The target, asymmetrical bis(5'-nucleosyl)-tetraphosphatase from Bacillota: MSYEKSCGAVVYKTSNKGIKYLLLKSIGLDSYWGFPKGHMEYSETEEETALREVFEECGLKVNLIDGFRATDKYNIDNFIEKEVVLFLGEADNSLIKIQVEEIEDYRWCNYEEAKSLLTYESGRRILSETNKFLCE

The starting design, an 83-residue minibinder: SYFERFRKKAIELLDDMEKFLIKEGYDEKEVEKQVNDIKKKFKKAKTIEEMKNTLREHKPKLMKNFPKVRKYYKRVMKVLDQP

A model of the two together, with the target as the first chain:
């Protein structure tokens, strides 16, 4: 059993229509909608990984919001224990620039659109946690 | 099978990596040699873990010889990683 950790962020911005969440359509065995994230590299912290992966995959610099850290753990094929750590990040004004080798598309979504579009239940759970956090 | 779909997809991505590196101007014979070594191991792998370990084992030499490979290495790893 090997262990792997990926870090990323639920990226949001505030618009005149409320909170918008960034979803990415990522390459996979089948394409899927999720949040920007990727493997830790070198001696990075979780936060450094998250910031780097958000920038690499979608070109955004984000401000990580203190007090939010969500995790998901699962096994891949009985041989890999996988942990995903997601922070909450407020987007700057930069234009989206997707990394086309890994990311096929992107969409700014309100909460209901994001909930409907996310491919996996774990993503929908984390979305709910971020929305509750932001709306407190 | 589900695993065979992963193997097939991963090998296709290695083929894309090879074409990219040759297009970037790296030595054709060196690119083919290293990519073929990885492909042979993918064809014999029994698990996704074995394929990921193969990539990790080859990463230092790939990065040293073909610095522009980083995005394609991450691409193959991302497919094997699955969310």

The site spanned several kinds of target surface. A loop at Ile27, Gly28 and Leu29 met the binder's first and fourth helices, while a hydrophobic patch at Phe79 and Ile80 met the start of its third. The target's Glu53, Glu56, Glu57, Glu101 and Glu102 formed an acidic area opposite the fourth helix. All structures and outcomes described here were computed, and none was measured. Each candidate was compared with the template, meaning the best design up to that point.

The first candidate changed the binder's glutamate 49 to aspartate, in the third helix. The glutamate had hydrogen-bonded to target Ser2 and rested against Phe79 and Ile80. Predicted affinity stayed about level, and the template was kept. Aspartate held on to Ser2 and Ile80 but lost Phe79 and lay near the like-charged target Glu4, apparently at little net cost.

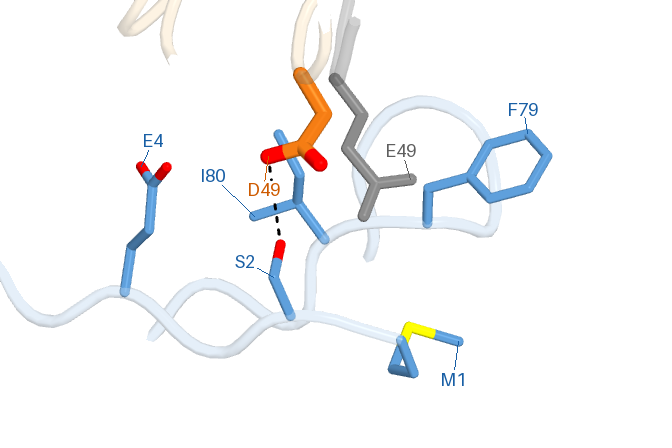
Glutamate 49 to aspartate near target Ser2, Glu4, Phe79 and Ile80, with the old side chain gray, the new one orange and target residues blue. Dashes in these pictures mark polar contacts in a single prediction; the text follows the consensus of the predictions, so the two can differ.

In the fourth helix, a swap of tyrosine 72 to phenylalanine altered a ring that lay against target Glu101. This candidate was less likely to bind, by the model. It could not be placed reliably on the target, though one possibility was that a rigid, wholly nonpolar ring made a poor neighbor for glutamate.

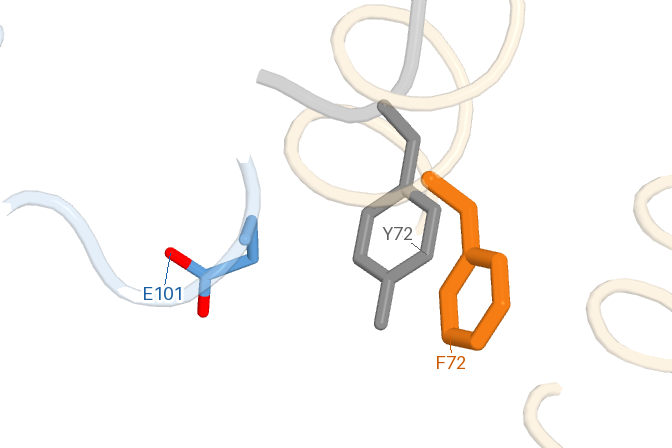
Tyrosine 72 to phenylalanine, beside target Glu101.

Changing tyrosine 72 to methionine replaced the same ring at target Glu101 with a flexible chain. Predicted affinity rose, and this candidate became the template. Methionine only grazed Glu101, while binder Glu49 and Lys52 came near like charges on target Asp77 and Lys82, respectively. Those contacts did not explain the gain, although the result suggested that position 72 needed neither a ring nor a hydroxyl.

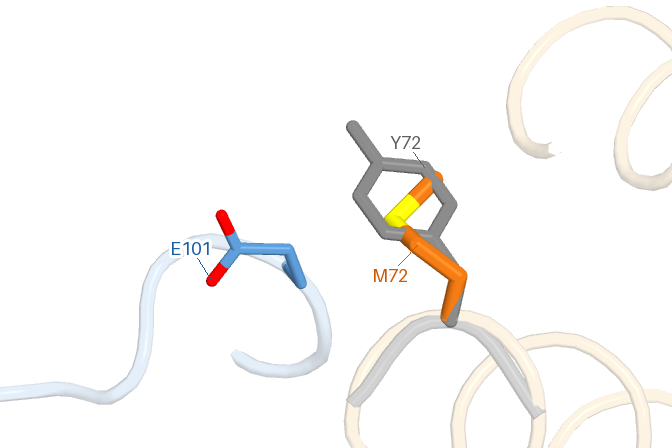
Tyrosine 72 to methionine, beside target Glu101.

With Met72 in place, the next swap was lysine 71 to glycine. The lysine had lain along target Glu101 and formed a salt bridge with it. The change was computed to be unfavorable. Glycine scarcely reached target Gln99, Glu101 and Glu102, although binder Lys74 gained a salt bridge to Glu102. The missing charge pair and glycine's tendency to loosen helices may both have contributed.

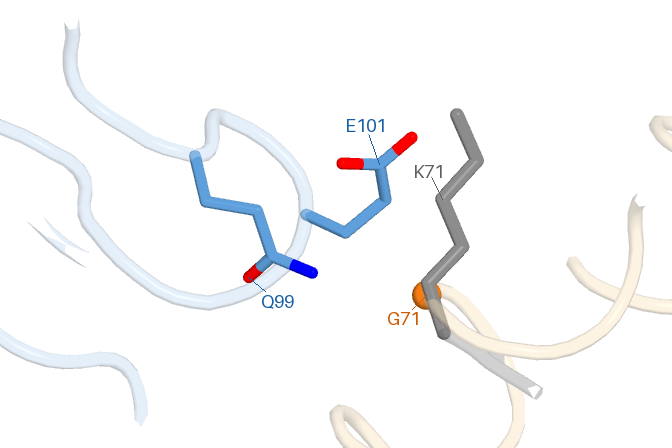
Lysine 71 to glycine, with target Gln99 and Glu101.

In the first helix, phenylalanine 6 to valine replaced a ring in contact with target Leu29. Predicted affinity fell steeply. No dependable bound arrangement emerged, but the shorter valine plausibly covered too little of the leucine's hydrophobic surface.

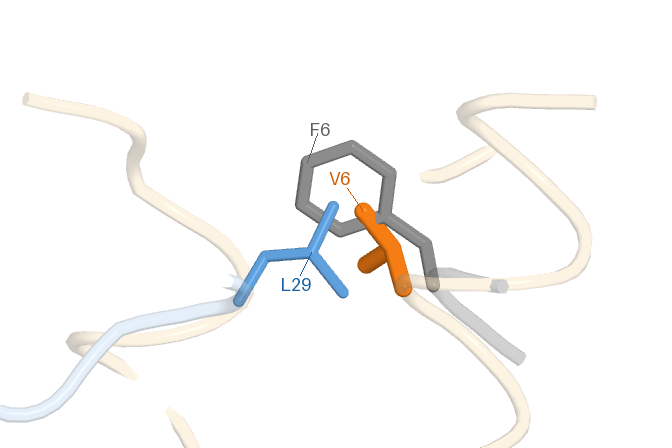
Phenylalanine 6 to valine, next to target Leu29.

Valine 79 to serine changed a fourth-helix residue nestled against Ile27 and Gly28 of the same target loop. The candidate was far inferior by the score. Its position on the target was uncertain; a small polar side chain probably could not supply the nonpolar contact that valine had made.

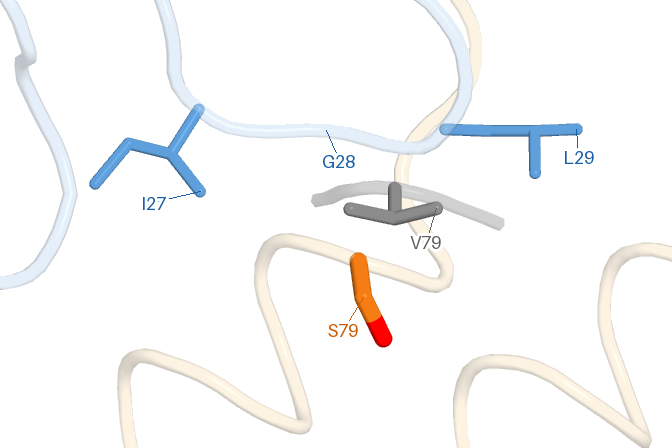
Valine 79 to serine, with target Ile27, Gly28 and Leu29.

One helical turn earlier came arginine 75 to histidine. The arginine had stretched across target Ile27 and Glu101 and hydrogen-bonded to the Glu101 backbone. The swap was predicted to be severely damaging. The modelled complex was too doubtful to read, but histidine, shorter and mostly neutral, seemed unlikely to match arginine's reach or its attraction to an acidic surface.

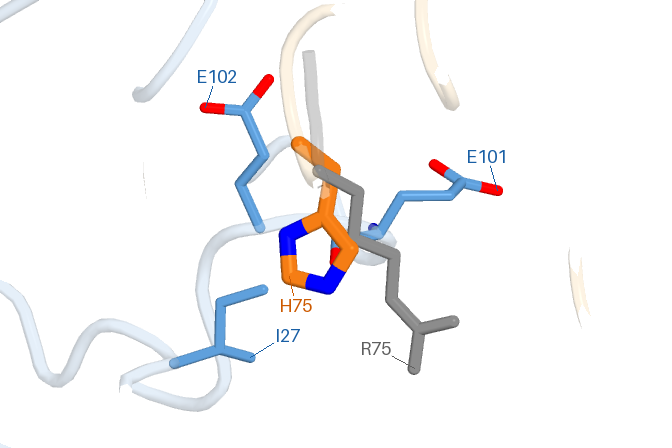
Arginine 75 to histidine, overlaid on the template's pose, with target Ile27, Glu101 and Glu102.

The next candidate carried lysine 52 to arginine, in the third helix. The lysine had paired with target Glu4, touched Ile80 and sat near the positive Lys82. By the model, the candidate was much less likely to bind. Arginine kept both the Glu4 salt bridge and the Ile80 contact. Elsewhere, binder Lys78 lost its bridge to target Glu102, and binder Asp81 no longer sat near the like-charged Glu4. The bulkier group may have shifted the binder, but these changes hardly accounted for so large a drop.

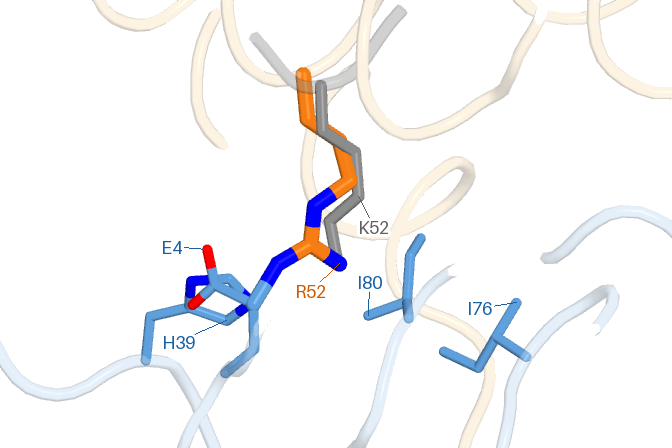
Lysine 52 to arginine, among target Glu4, His39, Ile76 and Ile80.

Arginine 70 to lysine altered a fourth-helix residue that bridged target Glu41 and Glu56, close to the target's own Arg52. Predicted affinity fell. Lysine made no lasting contact with the target, and binder Lys71 lost its salt bridge to target Glu101. Charge alone seemed insufficient here, perhaps because arginine's broad guanidinium group could engage both carboxylates more readily.

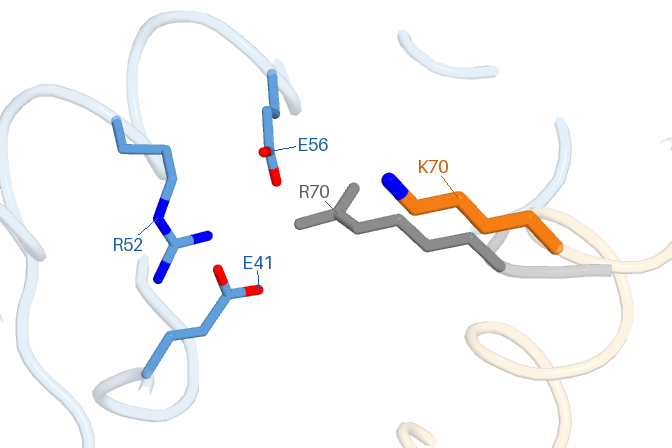
Arginine 70 to lysine, with target Glu41, Arg52 and Glu56.

At the start of the third helix, the swap was isoleucine 48 to tyrosine. The isoleucine had leaned on target Ile76 and made a backbone hydrogen bond with Asp77. This was computed to be strongly unfavorable. No trustworthy placement resulted, and the large ring may simply not have fitted where the compact isoleucine had sat.

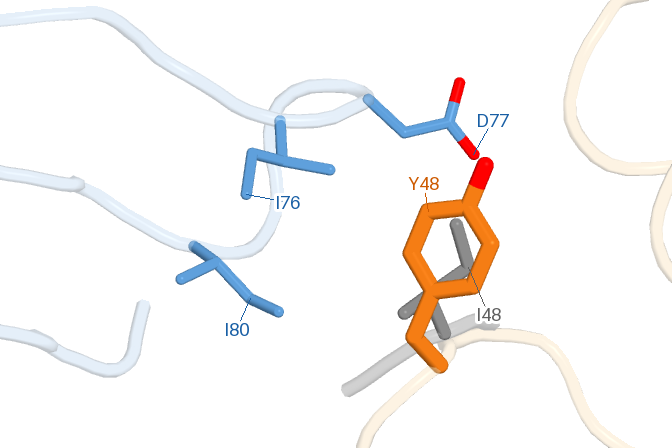
Isoleucine 48 to tyrosine, near target Ile76, Asp77 and Ile80.

Lysine 9 to serine shortened a first-helix side chain that only brushed target Gly28 and Leu29. Predicted affinity fell sharply, and the binding geometry was left unresolved. Such faint contacts offered little explanation, though serine might have weakened the helix or removed some cover from the target loop.

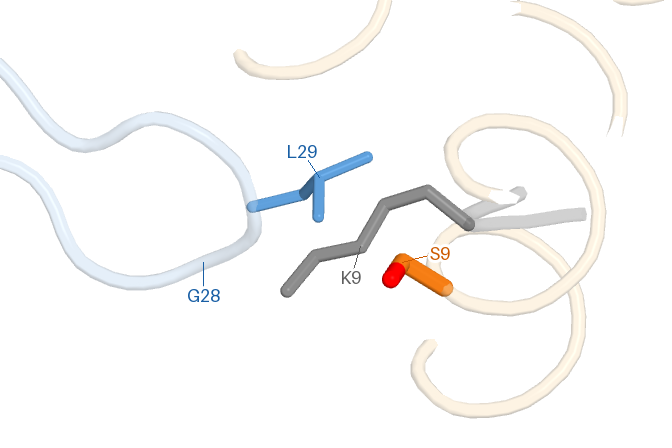
Lysine 9 to serine, beside target Gly28 and Leu29.

In the fourth helix, lysine 78 to tyrosine replaced a residue that formed salt bridges with target Glu57 and Glu102 and lay against the latter. By the score, this candidate was greatly inferior. It had no reliable placement, and a likely cause was the exchange of a well-paired positive charge for a bulky neutral ring.

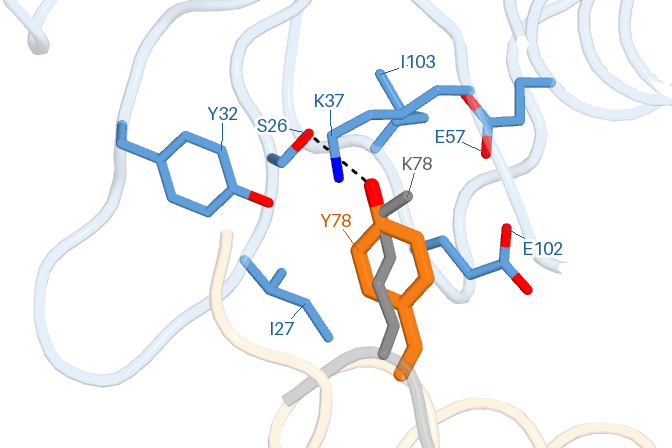
Lysine 78 to tyrosine, with target residues including Ile27, Tyr32, Glu57 and Glu102.

Still on the Met72 template, another candidate changed glutamate 49 to leucine. Here the glutamate had contacted target Phe79 and Ile80 and made a backbone hydrogen bond with Asp77, whose negative charge lay near its own. The swap was predicted to be highly advantageous and was carried into the template. Leucine kept the backbone bond and fitted against target Ser2, Phe79 and Ile80. Binder Ile48 also settled against Asp77, and binder Gln82 gained hydrogen bonds to target Tyr120 and the Leu29 backbone. Leucine probably matched the hydrophobic patch better while removing the repulsion from Asp77.

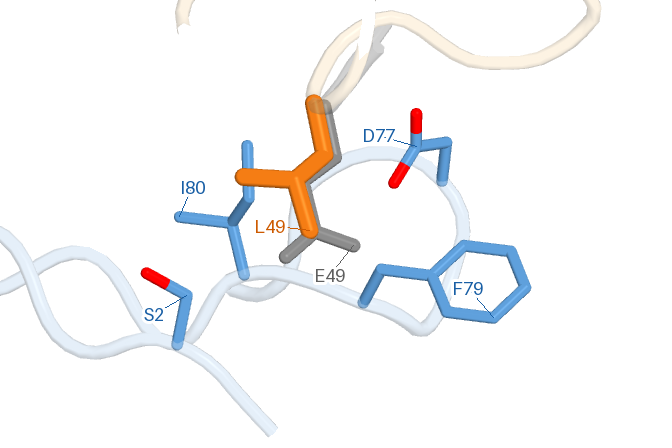
Glutamate 49 to leucine, with target Ser2, Asp77, Phe79 and Ile80.

Leucine 49 to serine then placed a small polar group where leucine had met target Ser2, Phe79 and Ile80. The result was inferior to the new template by the score. Serine retained contact with Phe79 and Ile80 and added hydrogen bonds to target Asp77 and the Ile76 backbone, while binder Lys52 and Lys78 lost packing against target Glu4 and Ile27, respectively. The added hydrogen bonds apparently did not make up for leucine's nonpolar bulk.

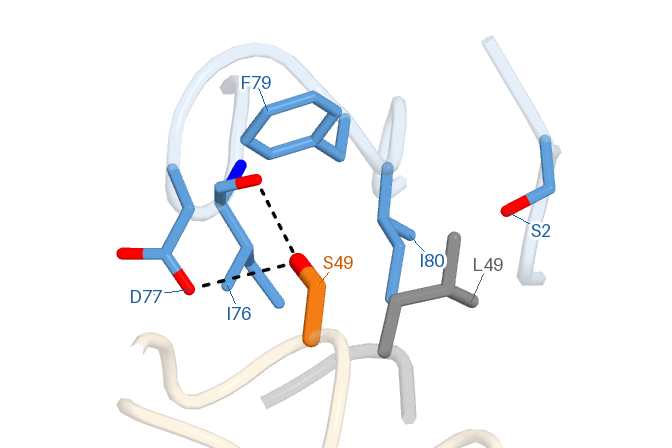
Leucine 49 to serine, with target Ser2, Ile76, Asp77, Phe79 and Ile80.

In the binder loop leading into the third helix, threonine 47 to asparagine changed a residue resting on target Phe79. The swap was predicted to be tolerated, with no clear gain, so the template kept threonine. Asparagine made the same contact, suggesting that either small polar residue could serve.

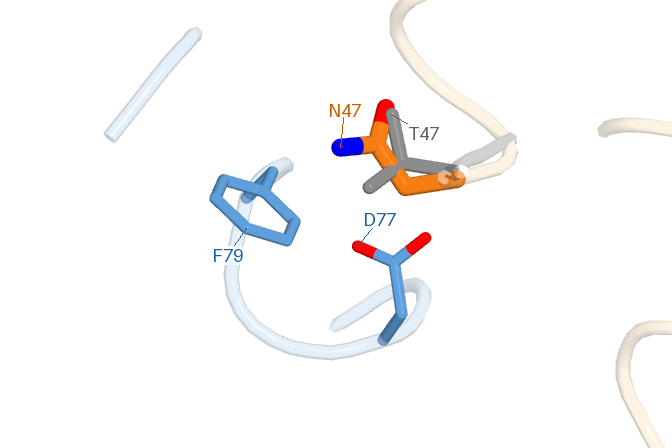
Threonine 47 to asparagine, near target Asp77 and Phe79.

Phenylalanine 6 to valine was tried again, now on the template containing Leu49, where the ring still lay on target Leu29. The candidate was less likely to bind, by the model, though the drop was smaller than before. Valine only skimmed Leu29, and binder Lys78 and Val79 both lost their packing against target Ile27. This supported the idea that the larger side chain helped seat the binder along that loop.

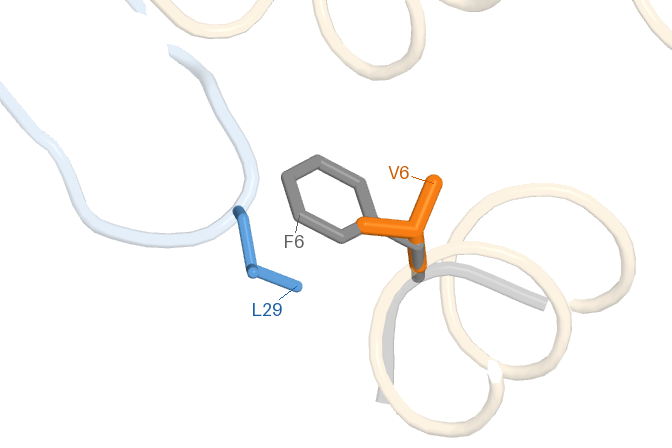
Phenylalanine 6 to valine on the Leu49 template, next to target Leu29.

Aspartate 37 to glutamate lengthened a second-helix residue that had no persistent contact with the target. Predicted affinity was essentially unchanged, and the swap was not adopted. Glutamate also stayed clear of the target, which probably explained the lack of effect.

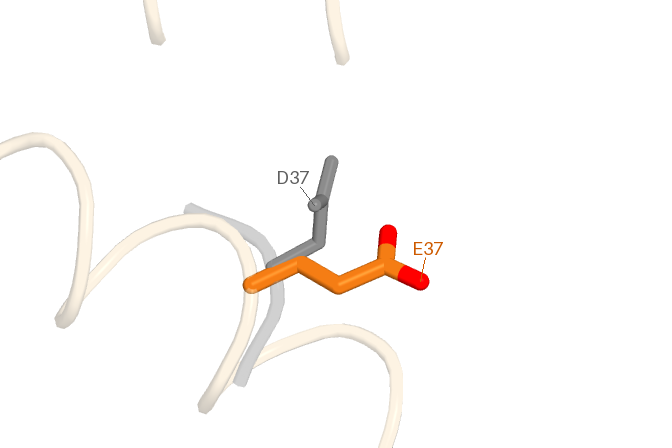
Aspartate 37 to glutamate, with no target residue near enough to be drawn.

Lysine 9 to leucine put a hydrophobic side chain where lysine had lightly touched target Gly28 and Leu29. It was computed to be about neutral, and the template stood. Leucine sat more closely against both residues, but binder Lys78, Val79 and Gln82 lost contacts with target Ile27, Gly28 and Tyr120, respectively, so gains and losses may have cancelled. Lysine and leucine both offered more length and helix propensity than serine, a possible reason for the contrast, although serine had been tried on an earlier template.

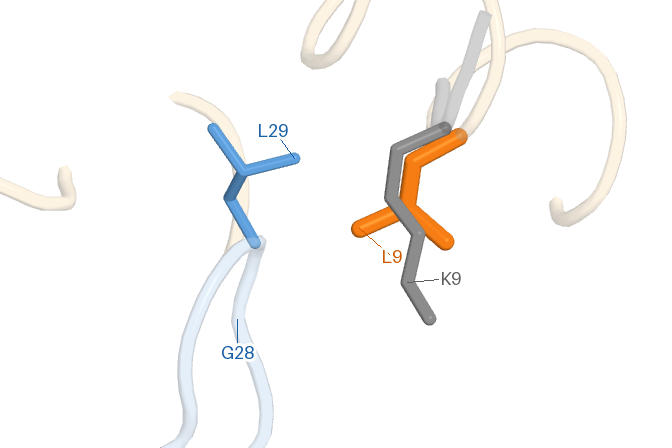
Lysine 9 to leucine, beside target Gly28 and Leu29.

The best design overall combined tyrosine 72 to methionine with glutamate 49 to leucine. It was far superior to the start by the score, and its interface was predicted with confidence.

Its sequence: SYFERFRKKAIELLDDMEKFLIKEGYDEKEVEKQVNDIKKKFKKAKTILEMKNTLREHKPKLMKNFPKVRKMYKRVMKVLDQP

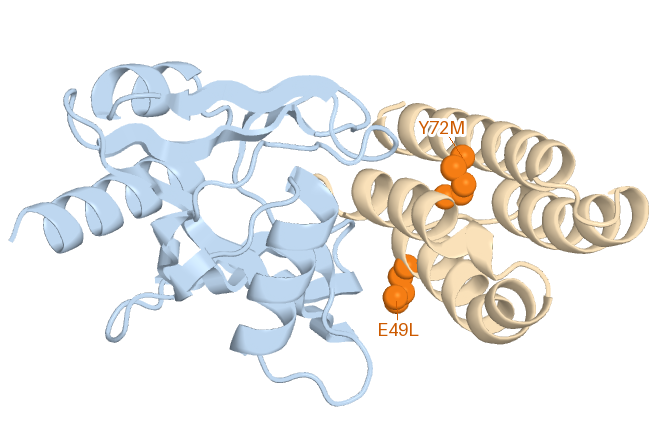
The whole final complex, with the target pale blue, the binder pale orange and the changed side chains, Leu49 and Met72, as orange spheres.

The predictions favored a binder with nonpolar side chains on both hydrophobic areas of the target. Near target Ile76, Phe79 and Ile80, this meant binder Ile48 and Leu49, avoiding tyrosine at 48 and acidic or small polar residues at 49. Along the target loop from Ile27 to Leu29, it meant a large hydrophobe such as Phe6 together with a nonpolar Val79, and lysine or leucine rather than serine at binder position 9.

Opposite the target's acidic residues, the predictions favored keeping binder Lys52, Arg70, Lys71, Arg75 and Lys78. Shape appeared to matter along with charge, since even exchanges between lysine and arginine were computed to be unfavorable at 52 and 70. Beside target Glu101, flexible methionine was preferred at binder position 72 over either aromatic residue tried, while binder positions 47 and 37 each accepted a conservative swap without predicted benefit.